Designing a minibinder for a Paenibacillus DUF2577 protein

Our starting point was a helical minibinder of 89 residues, which sat with its second and third helices against the target, a DUF2577 domain-containing protein from Paenibacillus. Every structure described here, and every gain, loss or tie, was estimated by computation rather than measured.

The target sequence: MLDVIKKAGIGAVEAGQPVQVQFGQVVSLQPLAVRLDQRLTLPSGALVVPESLAARVLAVGDSLILLRMQGGQSYVVLDRMVTP

The starting design: SLSREYFEKLKNTEDPKEARRLAKLLIIAIFMNAAYLSEKMIMKLLNILFEIKRKEEISPKEKEKALKIAEEAMKEIEEAKKKAEEANQ

The two are predicted to dock like this:
């Protein structure tokens, strides 16, 4: 887990995109894809999914809390939000 | 602040399942200010978050660890915000 997160963070070019919480919606499961806004959908290669949230516990339409790693190249899924 | 609120609730909770829930919420609330955290602190918080999420409950020892790291993170955020405000004067 930590090695993948470190690799994602180290591999990011310092492009002035700081570490930041982002929100997204699952739009596909096979392959996993998460939409951040109308113009940006993250492919599976940009997502770090922890064991606790492996793809089998996610559903299309789920809202996710993401942590954008420095450089903006990788996003760690922190949790799945519960719809109020 | 939301992180301070969850910190106090976690500190006062004895139920191991509720403690797990609050610890998770506390760490996520701290990440709302992730721009002010060092890479080292981010990795500590991620490690603890994912340890907590592997279980249905956390022990008193795990609760104490989460509180300690969360307090360090909140202090780091406060100090970084203070420096940023001074730089804008």
């Amino acid at each position: 887990m930590l090695d993948v997160i470190k690799k994602a963070g180290i591999g990011a070019v310092e492009a002035g995109q700081p570490v930041q919480v982002q929100f997204g919606q699952v739009v596909s499961l096979q392959p996993l894809a998460v939409r951040l806004d109308q113009r940006l959908t993250l492919p599976s290669g940009a997502l770090v999914v922890p064991e606790s949230l492996a793809a089998r516990v996610l559903a299309v339409g789920d809202s996710l809390i993401l942590l954008r790693m420095q450089g903006g190249q990788s996003y760690v899924v922190l949790d799945r939000m519960v719809t109020p | 602040s939301l992180s301070r609120e969850y910190f106090e609730k976690l500190k006062n909770t004895e139920d191991p399942k509720e403690a797990r829930r609050l610890a998770k919420l506390l760490i996520i609330a701290i990440f709302m200010n992730a721009a002010y955290l060092s890479e080292k602190m981010i990795m500590k918080l991620l490690n603890i978050l994912f340890e907590i999420k592997r279980k249905e409950e956390i022990s008193p020892k795990e609760k104490e660890k989460a509180l300690k790291i969360a307090e360090e993170a909140m202090k780091e955020i406060e100090e970084a915000k203070k420096k940023a405000e001074e730089a804008n004067q």

At the centre of the interface, binder residues F31, L46, L49 and F50 covered a hydrophobic patch formed by L67, V76 and L78 on the target's strands. Binder I28 lay against target I65 and D79, binder M32 against target V21, and binder A34 and I42 against target V19. Helix 3 also touched the target's amino terminus, while the binder's K24 and K53 formed salt bridges with the target's D79. Each new design was made from the best one so far, which I will call the template.

1. For F31L, the predicted change in binding was a decrease. In helix 2, the phenylalanine had rested on target L67 and L78, and with leucine there the binder could not be placed reliably. Leucine is hydrophobic too, so the size or flatness of the ring probably mattered. The starting design remained the template.

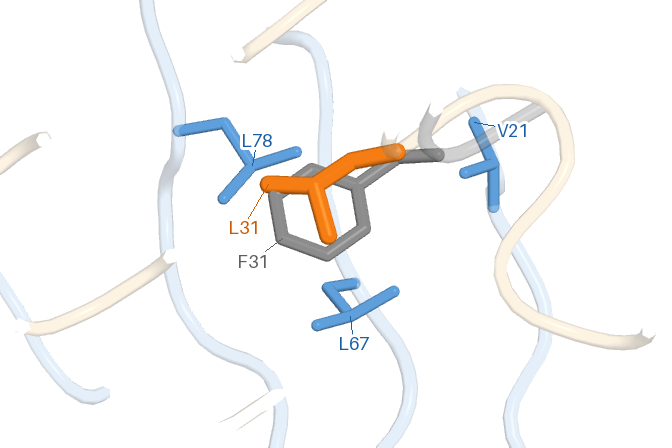
F31L is shown with the old side chain in gray, the new one in orange, and target V21, L67 and L78 in blue. Here and below, any dashes link polar atoms that lie close in one sampled model; the text counts only contacts that most of the models share.

2. M32F was predicted to render the binder more potent than the template. The methionine in helix 2 had touched target V21, whereas phenylalanine kept that contact and also reached target F23. A rigid aromatic ring plausibly covered this hydrophobic strand better. Although binder M43 lost touch with target I5 and K6, M32F was carried forward.

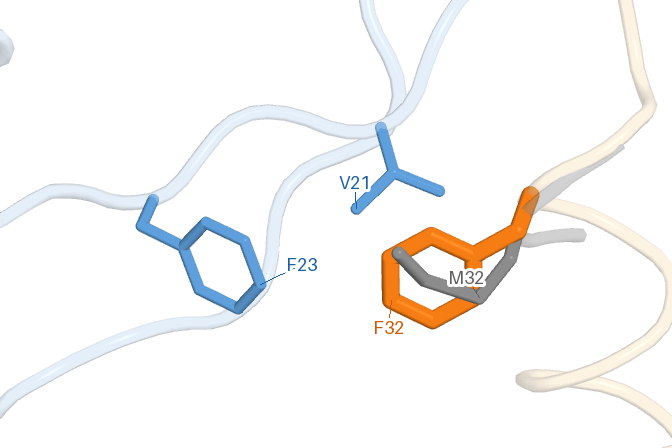
M32F is shown beside target V21 and F23.

3. Once A35K was introduced, the modelled binding became neither tighter nor weaker. This helix 2 alanine had only grazed target V19, and lysine did no more than graze target P18 and V19. The position seemed too peripheral for the added length and charge to matter, and the template kept its alanine.

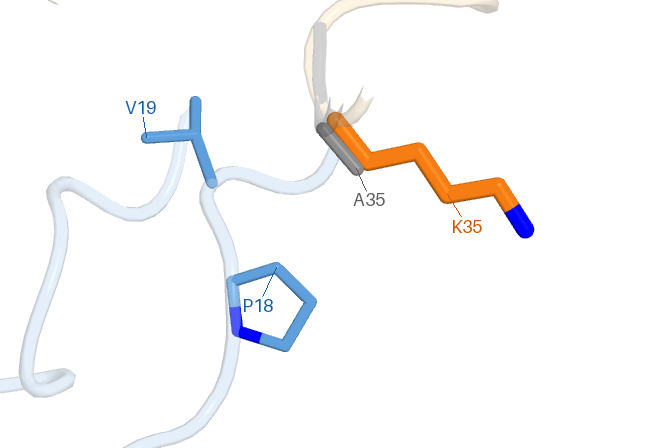
A35K is shown near target P18 and V19.

4. The model suggested that L49F left affinity higher than before. Both the old and the new side chain in helix 3 leaned on target L78, and the broader ring may have covered it more fully. The contacts did not fully explain the gain, since binder I28 drew away from target I65 and D79, and binder K24 lay less closely against that aspartate. L49F joined the template.

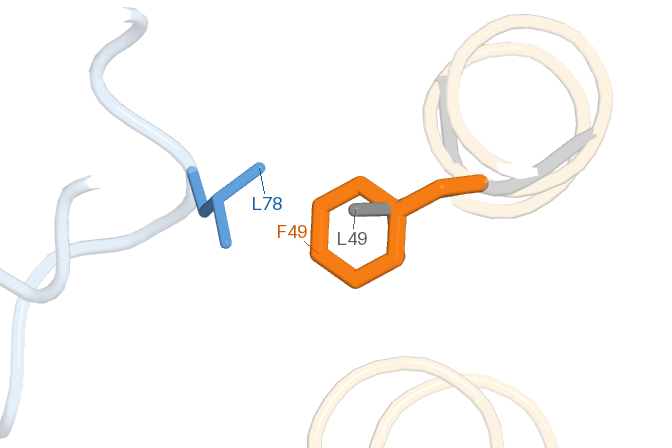
L49F is shown with target L78, the old binder laid onto the new pose.

5. By the model's reckoning, the F31H design was a far weaker binder than the template. Where phenylalanine had covered target L67 and L78, histidine gave no trustworthy binding arrangement. A ring alone was apparently not enough, as a smaller, polar one makes a poor partner for leucines. The edit was dropped.

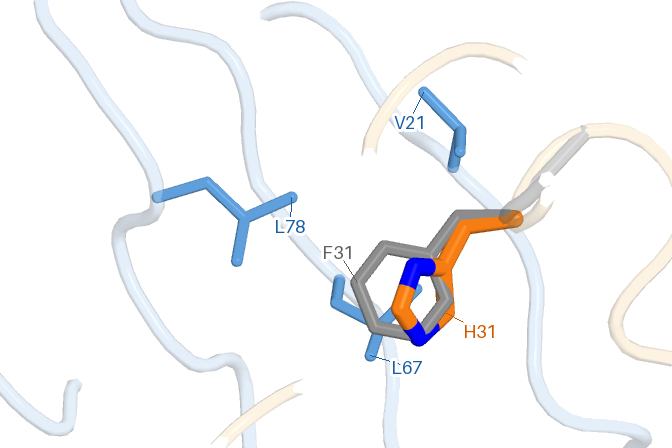
F31H is shown with target V21, L67 and L78, the variant laid onto the earlier pose.

6. For L46V, the computed change in binding was a large decrease. From helix 3, leucine had pressed against target L67 and M69, but valine only brushed the former. Valine is a carbon shorter and branches close to the backbone, so it probably left a gap in the interface. Leucine stayed.

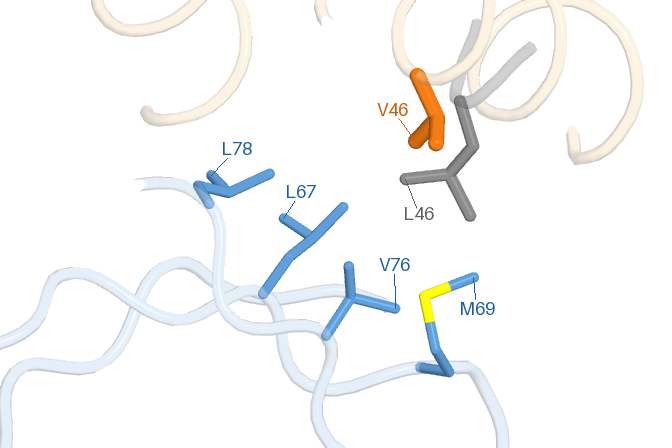
L46V is shown among target L67, M69, V76 and L78.

7. F50W was expected to make the binder much less potent than the template. This helix 3 phenylalanine had nestled among target P50, V76 and L78. Tryptophan still met the proline and valine but lost the leucine, suggesting that its bulkier ring system could not settle into the same space. The template was unchanged.

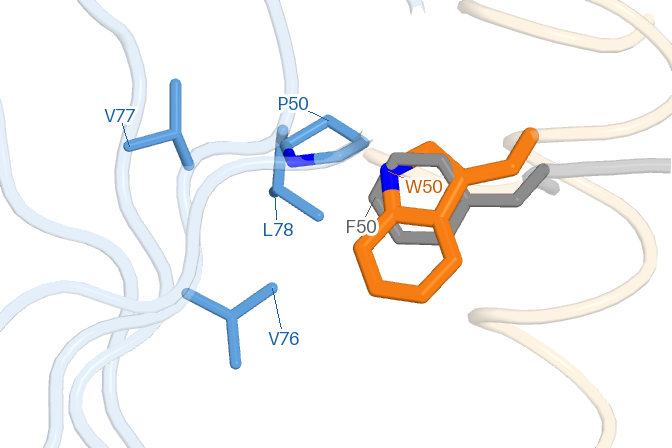
F50W is shown with target P50, V76, V77 and L78.

8. Once M43Q+K53D was introduced, the design became a tighter binder in the prediction. Both edits lay in helix 3, and neither methionine nor glutamine at 43 made lasting contact with the target. At 53, lysine's salt bridge to target D79 disappeared and the binder shifted. The aspartate sat against target P50 and S52, hydrogen bonding to the backbone of target E51 and S52 and to the serine's side chain. Aspartate often caps the exposed backbone amides at the start of a helix, and may have done so here. Meanwhile binder K24 traded its salt bridge with target D79 for a hydrogen bond to target S52, binder I28 gained target L78 as binder F50 lost it, and binder R54 met target E51. This design alone could not divide the credit, and both edits were carried forward.

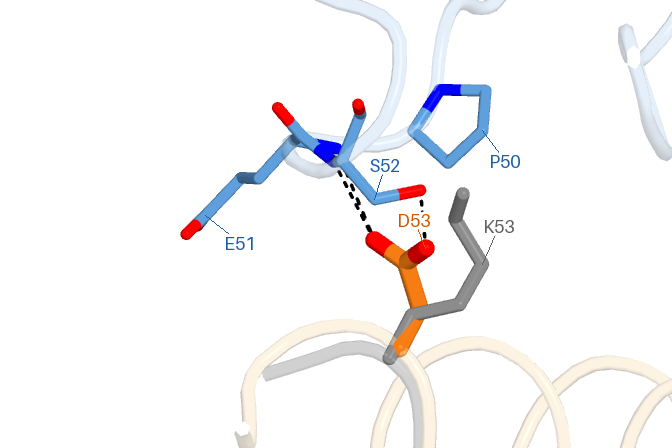
K53D is shown with target P50, E51 and S52, the old binder laid onto the new pose.

9. The model suggested that F31I left affinity lower than before. Isoleucine still touched target L67 and L78, while binder F32 gained target I65 and binder A34 lost target V19. Reaching the same partners was seemingly not the same as fitting them and, as with leucine and histidine, the likely loss was the broad nonpolar face. The template retained F31.

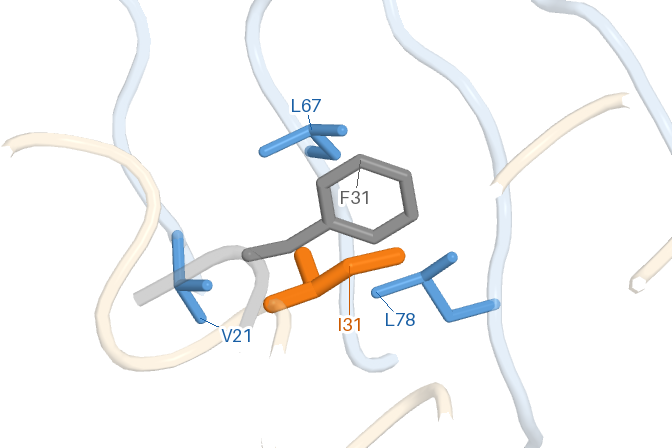
F31I is shown beside target V21, L67 and L78.

10. By the model's reckoning, the D53K design bound more weakly than the template. Lysine gave up the hydrogen bonds to target E51 and S52 for a salt bridge with target D79 and a hydrogen bond to the backbone of target L78. The binder shifted, and the surrounding contact changes of design 8 were undone. Because binder Q43 was still present, this comparison isolated the benefit of the aspartate, which stayed in the template.

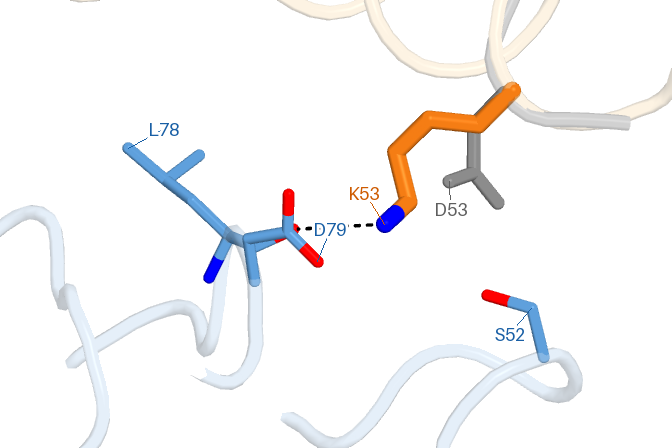
D53K is shown with target S52, L78 and D79, the old binder laid onto the new pose.

11. For L46W, the predicted change in binding was a steep decrease. The template's leucine fitted against target L67, M69 and V76, and with tryptophan no dependable complex emerged. Taken with the valine result, this suggested a snug site, underfilled by one replacement and overfilled by the other. The edit was set aside.

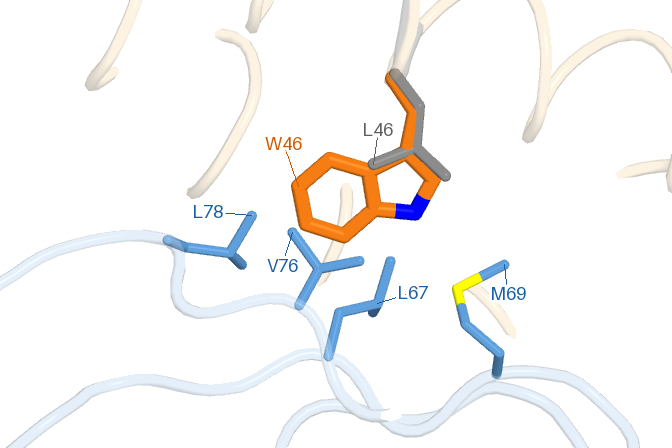
L46W is shown with target L67, M69, V76 and L78, the variant laid onto the earlier pose.

12. A34I+D53F was predicted to render the binder far less potent than the template. The helix 2 alanine had sat against target V19 and the aspartate had hydrogen bonded to target E51 and S52, but the new design's placement was uncertain. Isoleucine may have crowded the valine, and a phenylalanine side chain cannot supply those hydrogen bonds. Either edit or both could have been responsible, and neither was kept.

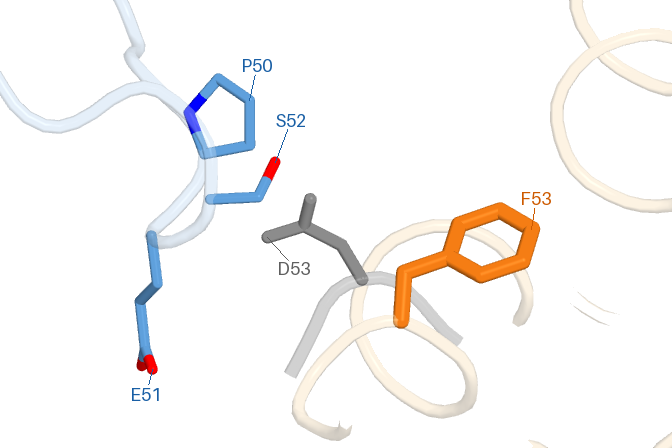
D53F is shown with target P50, E51 and S52, the variant laid onto the earlier pose.

13. With I42V introduced, the computed binding was about as tight as before. Although the binder shifted, valine in helix 3 touched target V19 as isoleucine had. This contact with a target loop appeared more forgiving of a shorter side chain than the site around binder L46. The template kept isoleucine.

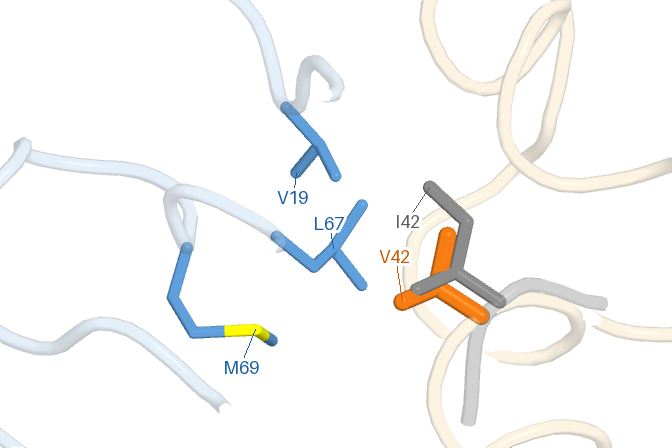
I42V is shown near target V19, L67 and M69.

14. The model suggested that R20E+F49K lowered affinity. In helix 2, arginine had only skimmed target S52, and glutamate found no consistent partner. At 49, the ring's contact with target L78 gave way to a hydrogen bond from lysine to that residue's backbone. As the binder moved, its K24, I28 and D53 lost their contacts with target S52, L78 and P50, respectively. Lost hydrophobic cover was a plausible cause, but the charge reversal at 20 could have contributed. Both edits were dropped.

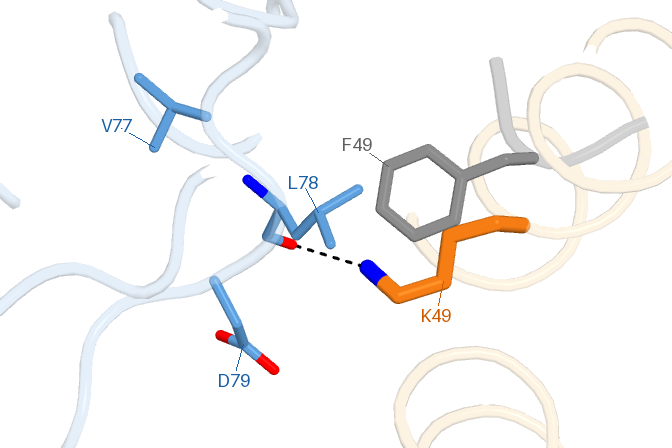
F49K is shown with target V77, L78 and D79.

15. By the model's reckoning, the D53H design was a much weaker binder than the template. Histidine still hydrogen bonded to target S52, but lost the backbone bonds to target E51 and S52. The binder shifted much as it had with lysine, its K24 returning to target D79. This pointed to the value of a small, negatively charged acceptor at that backbone, and D53 remained.

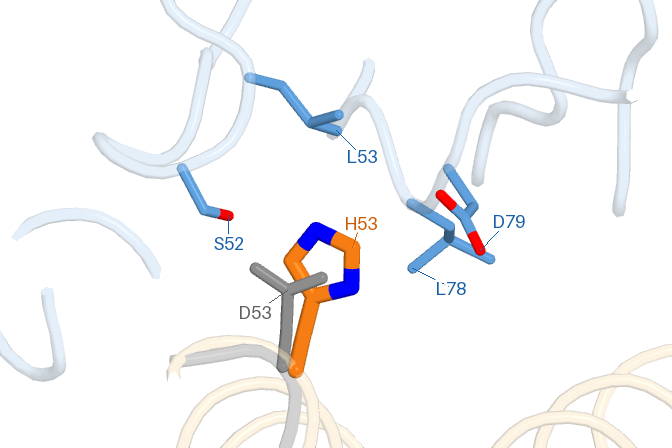
D53H is shown with target S52, L53, L78 and D79, the old binder laid onto the new pose.

16. For L25K, the predicted change in binding was an increase. The helix 2 leucine had scarcely reached target D79, whereas lysine formed a salt bridge with it. That aspartate had lost its lysine partners in design 8, and the edit seemed to supply a new one without disturbing the hydrogen bonds around target S52. L25K entered the template.

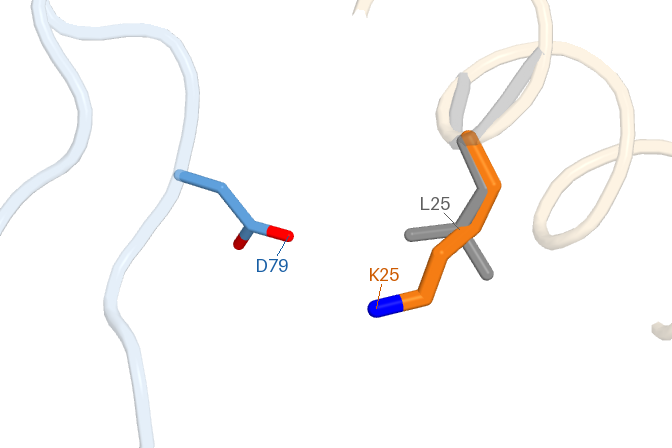
L25K is shown beside target D79.

17. K25F was expected to leave the binder less potent than the template. The salt bridge gave way to a glancing contact with target D79, and binder I28 lost touch with that residue too. Like leucine, phenylalanine offers little to a carboxylate, which suggested that charge mattered more than bulk here. Lysine was retained.

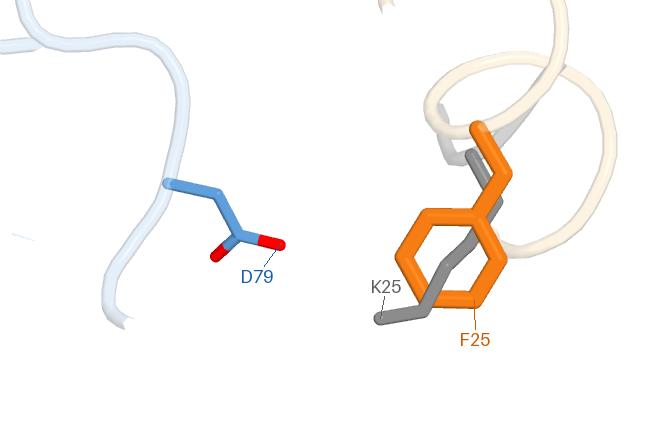
K25F is shown beside target D79.

18. Once L46W was introduced again, now alongside K25, the design became a far weaker binder in the model. Leucine's fit against target L67, M69 and V76 again gave way to an unreliable placement. The added salt bridge apparently could not compensate for an oversized side chain, and the edit was not kept.

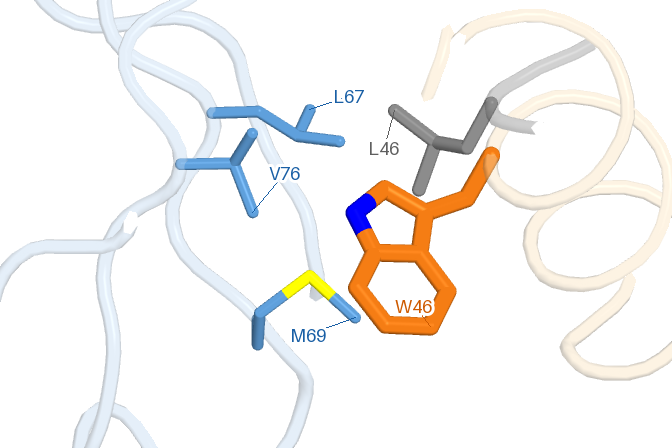
L46W is shown with target L67, M69 and V76.

The best design overall was therefore design 16, which carried M32F+L49F+M43Q+K53D+L25K. It was predicted to bind far better than the starting design, and its interface was modelled with confidence.

Its sequence: SLSREYFEKLKNTEDPKEARRLAKKLIIAIFFNAAYLSEKMIQKLLNIFFEIDRKEEISPKEKEKALKIAEEAMKEIEEAKKKAEEANQ

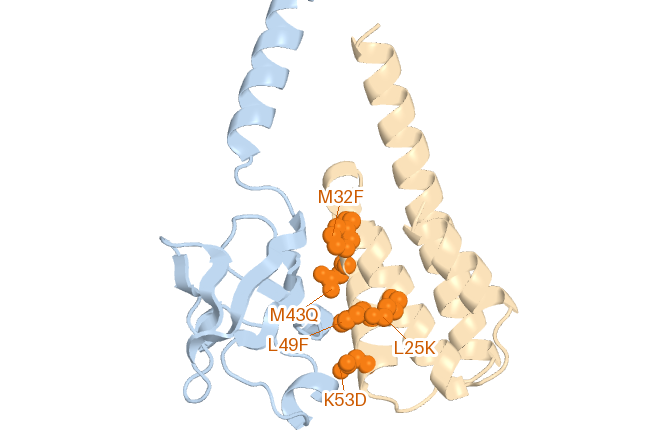
The whole final complex is shown with the target in pale blue, the binder in pale orange, and the side chains that differ from the start as orange spheres.

So what did this target want from a binder? Above all, the predictions favored closely fitted hydrophobic cover for its strands. That meant phenylalanine at binder position 31 over target L67 and L78, at 32 over target V21 and F23, at 49 over target L78, and at 50 among target V48, P50 and V76. At binder position 46 they favored leucine, against target L67, M69 and V76. Towards the edge, binder position 42 accepted isoleucine or valine, and 35 accepted alanine or lysine.

Beside that core, the predictions favored specific polar partners: aspartate at binder position 53 for the backbone of target E51 and S52, and lysine at binder position 25 for target D79. They argued against smaller or polar replacements at binder position 31, shrinking or enlarging 46, tryptophan at 50, lysine or histidine at 53, and hydrophobic side chains at 25.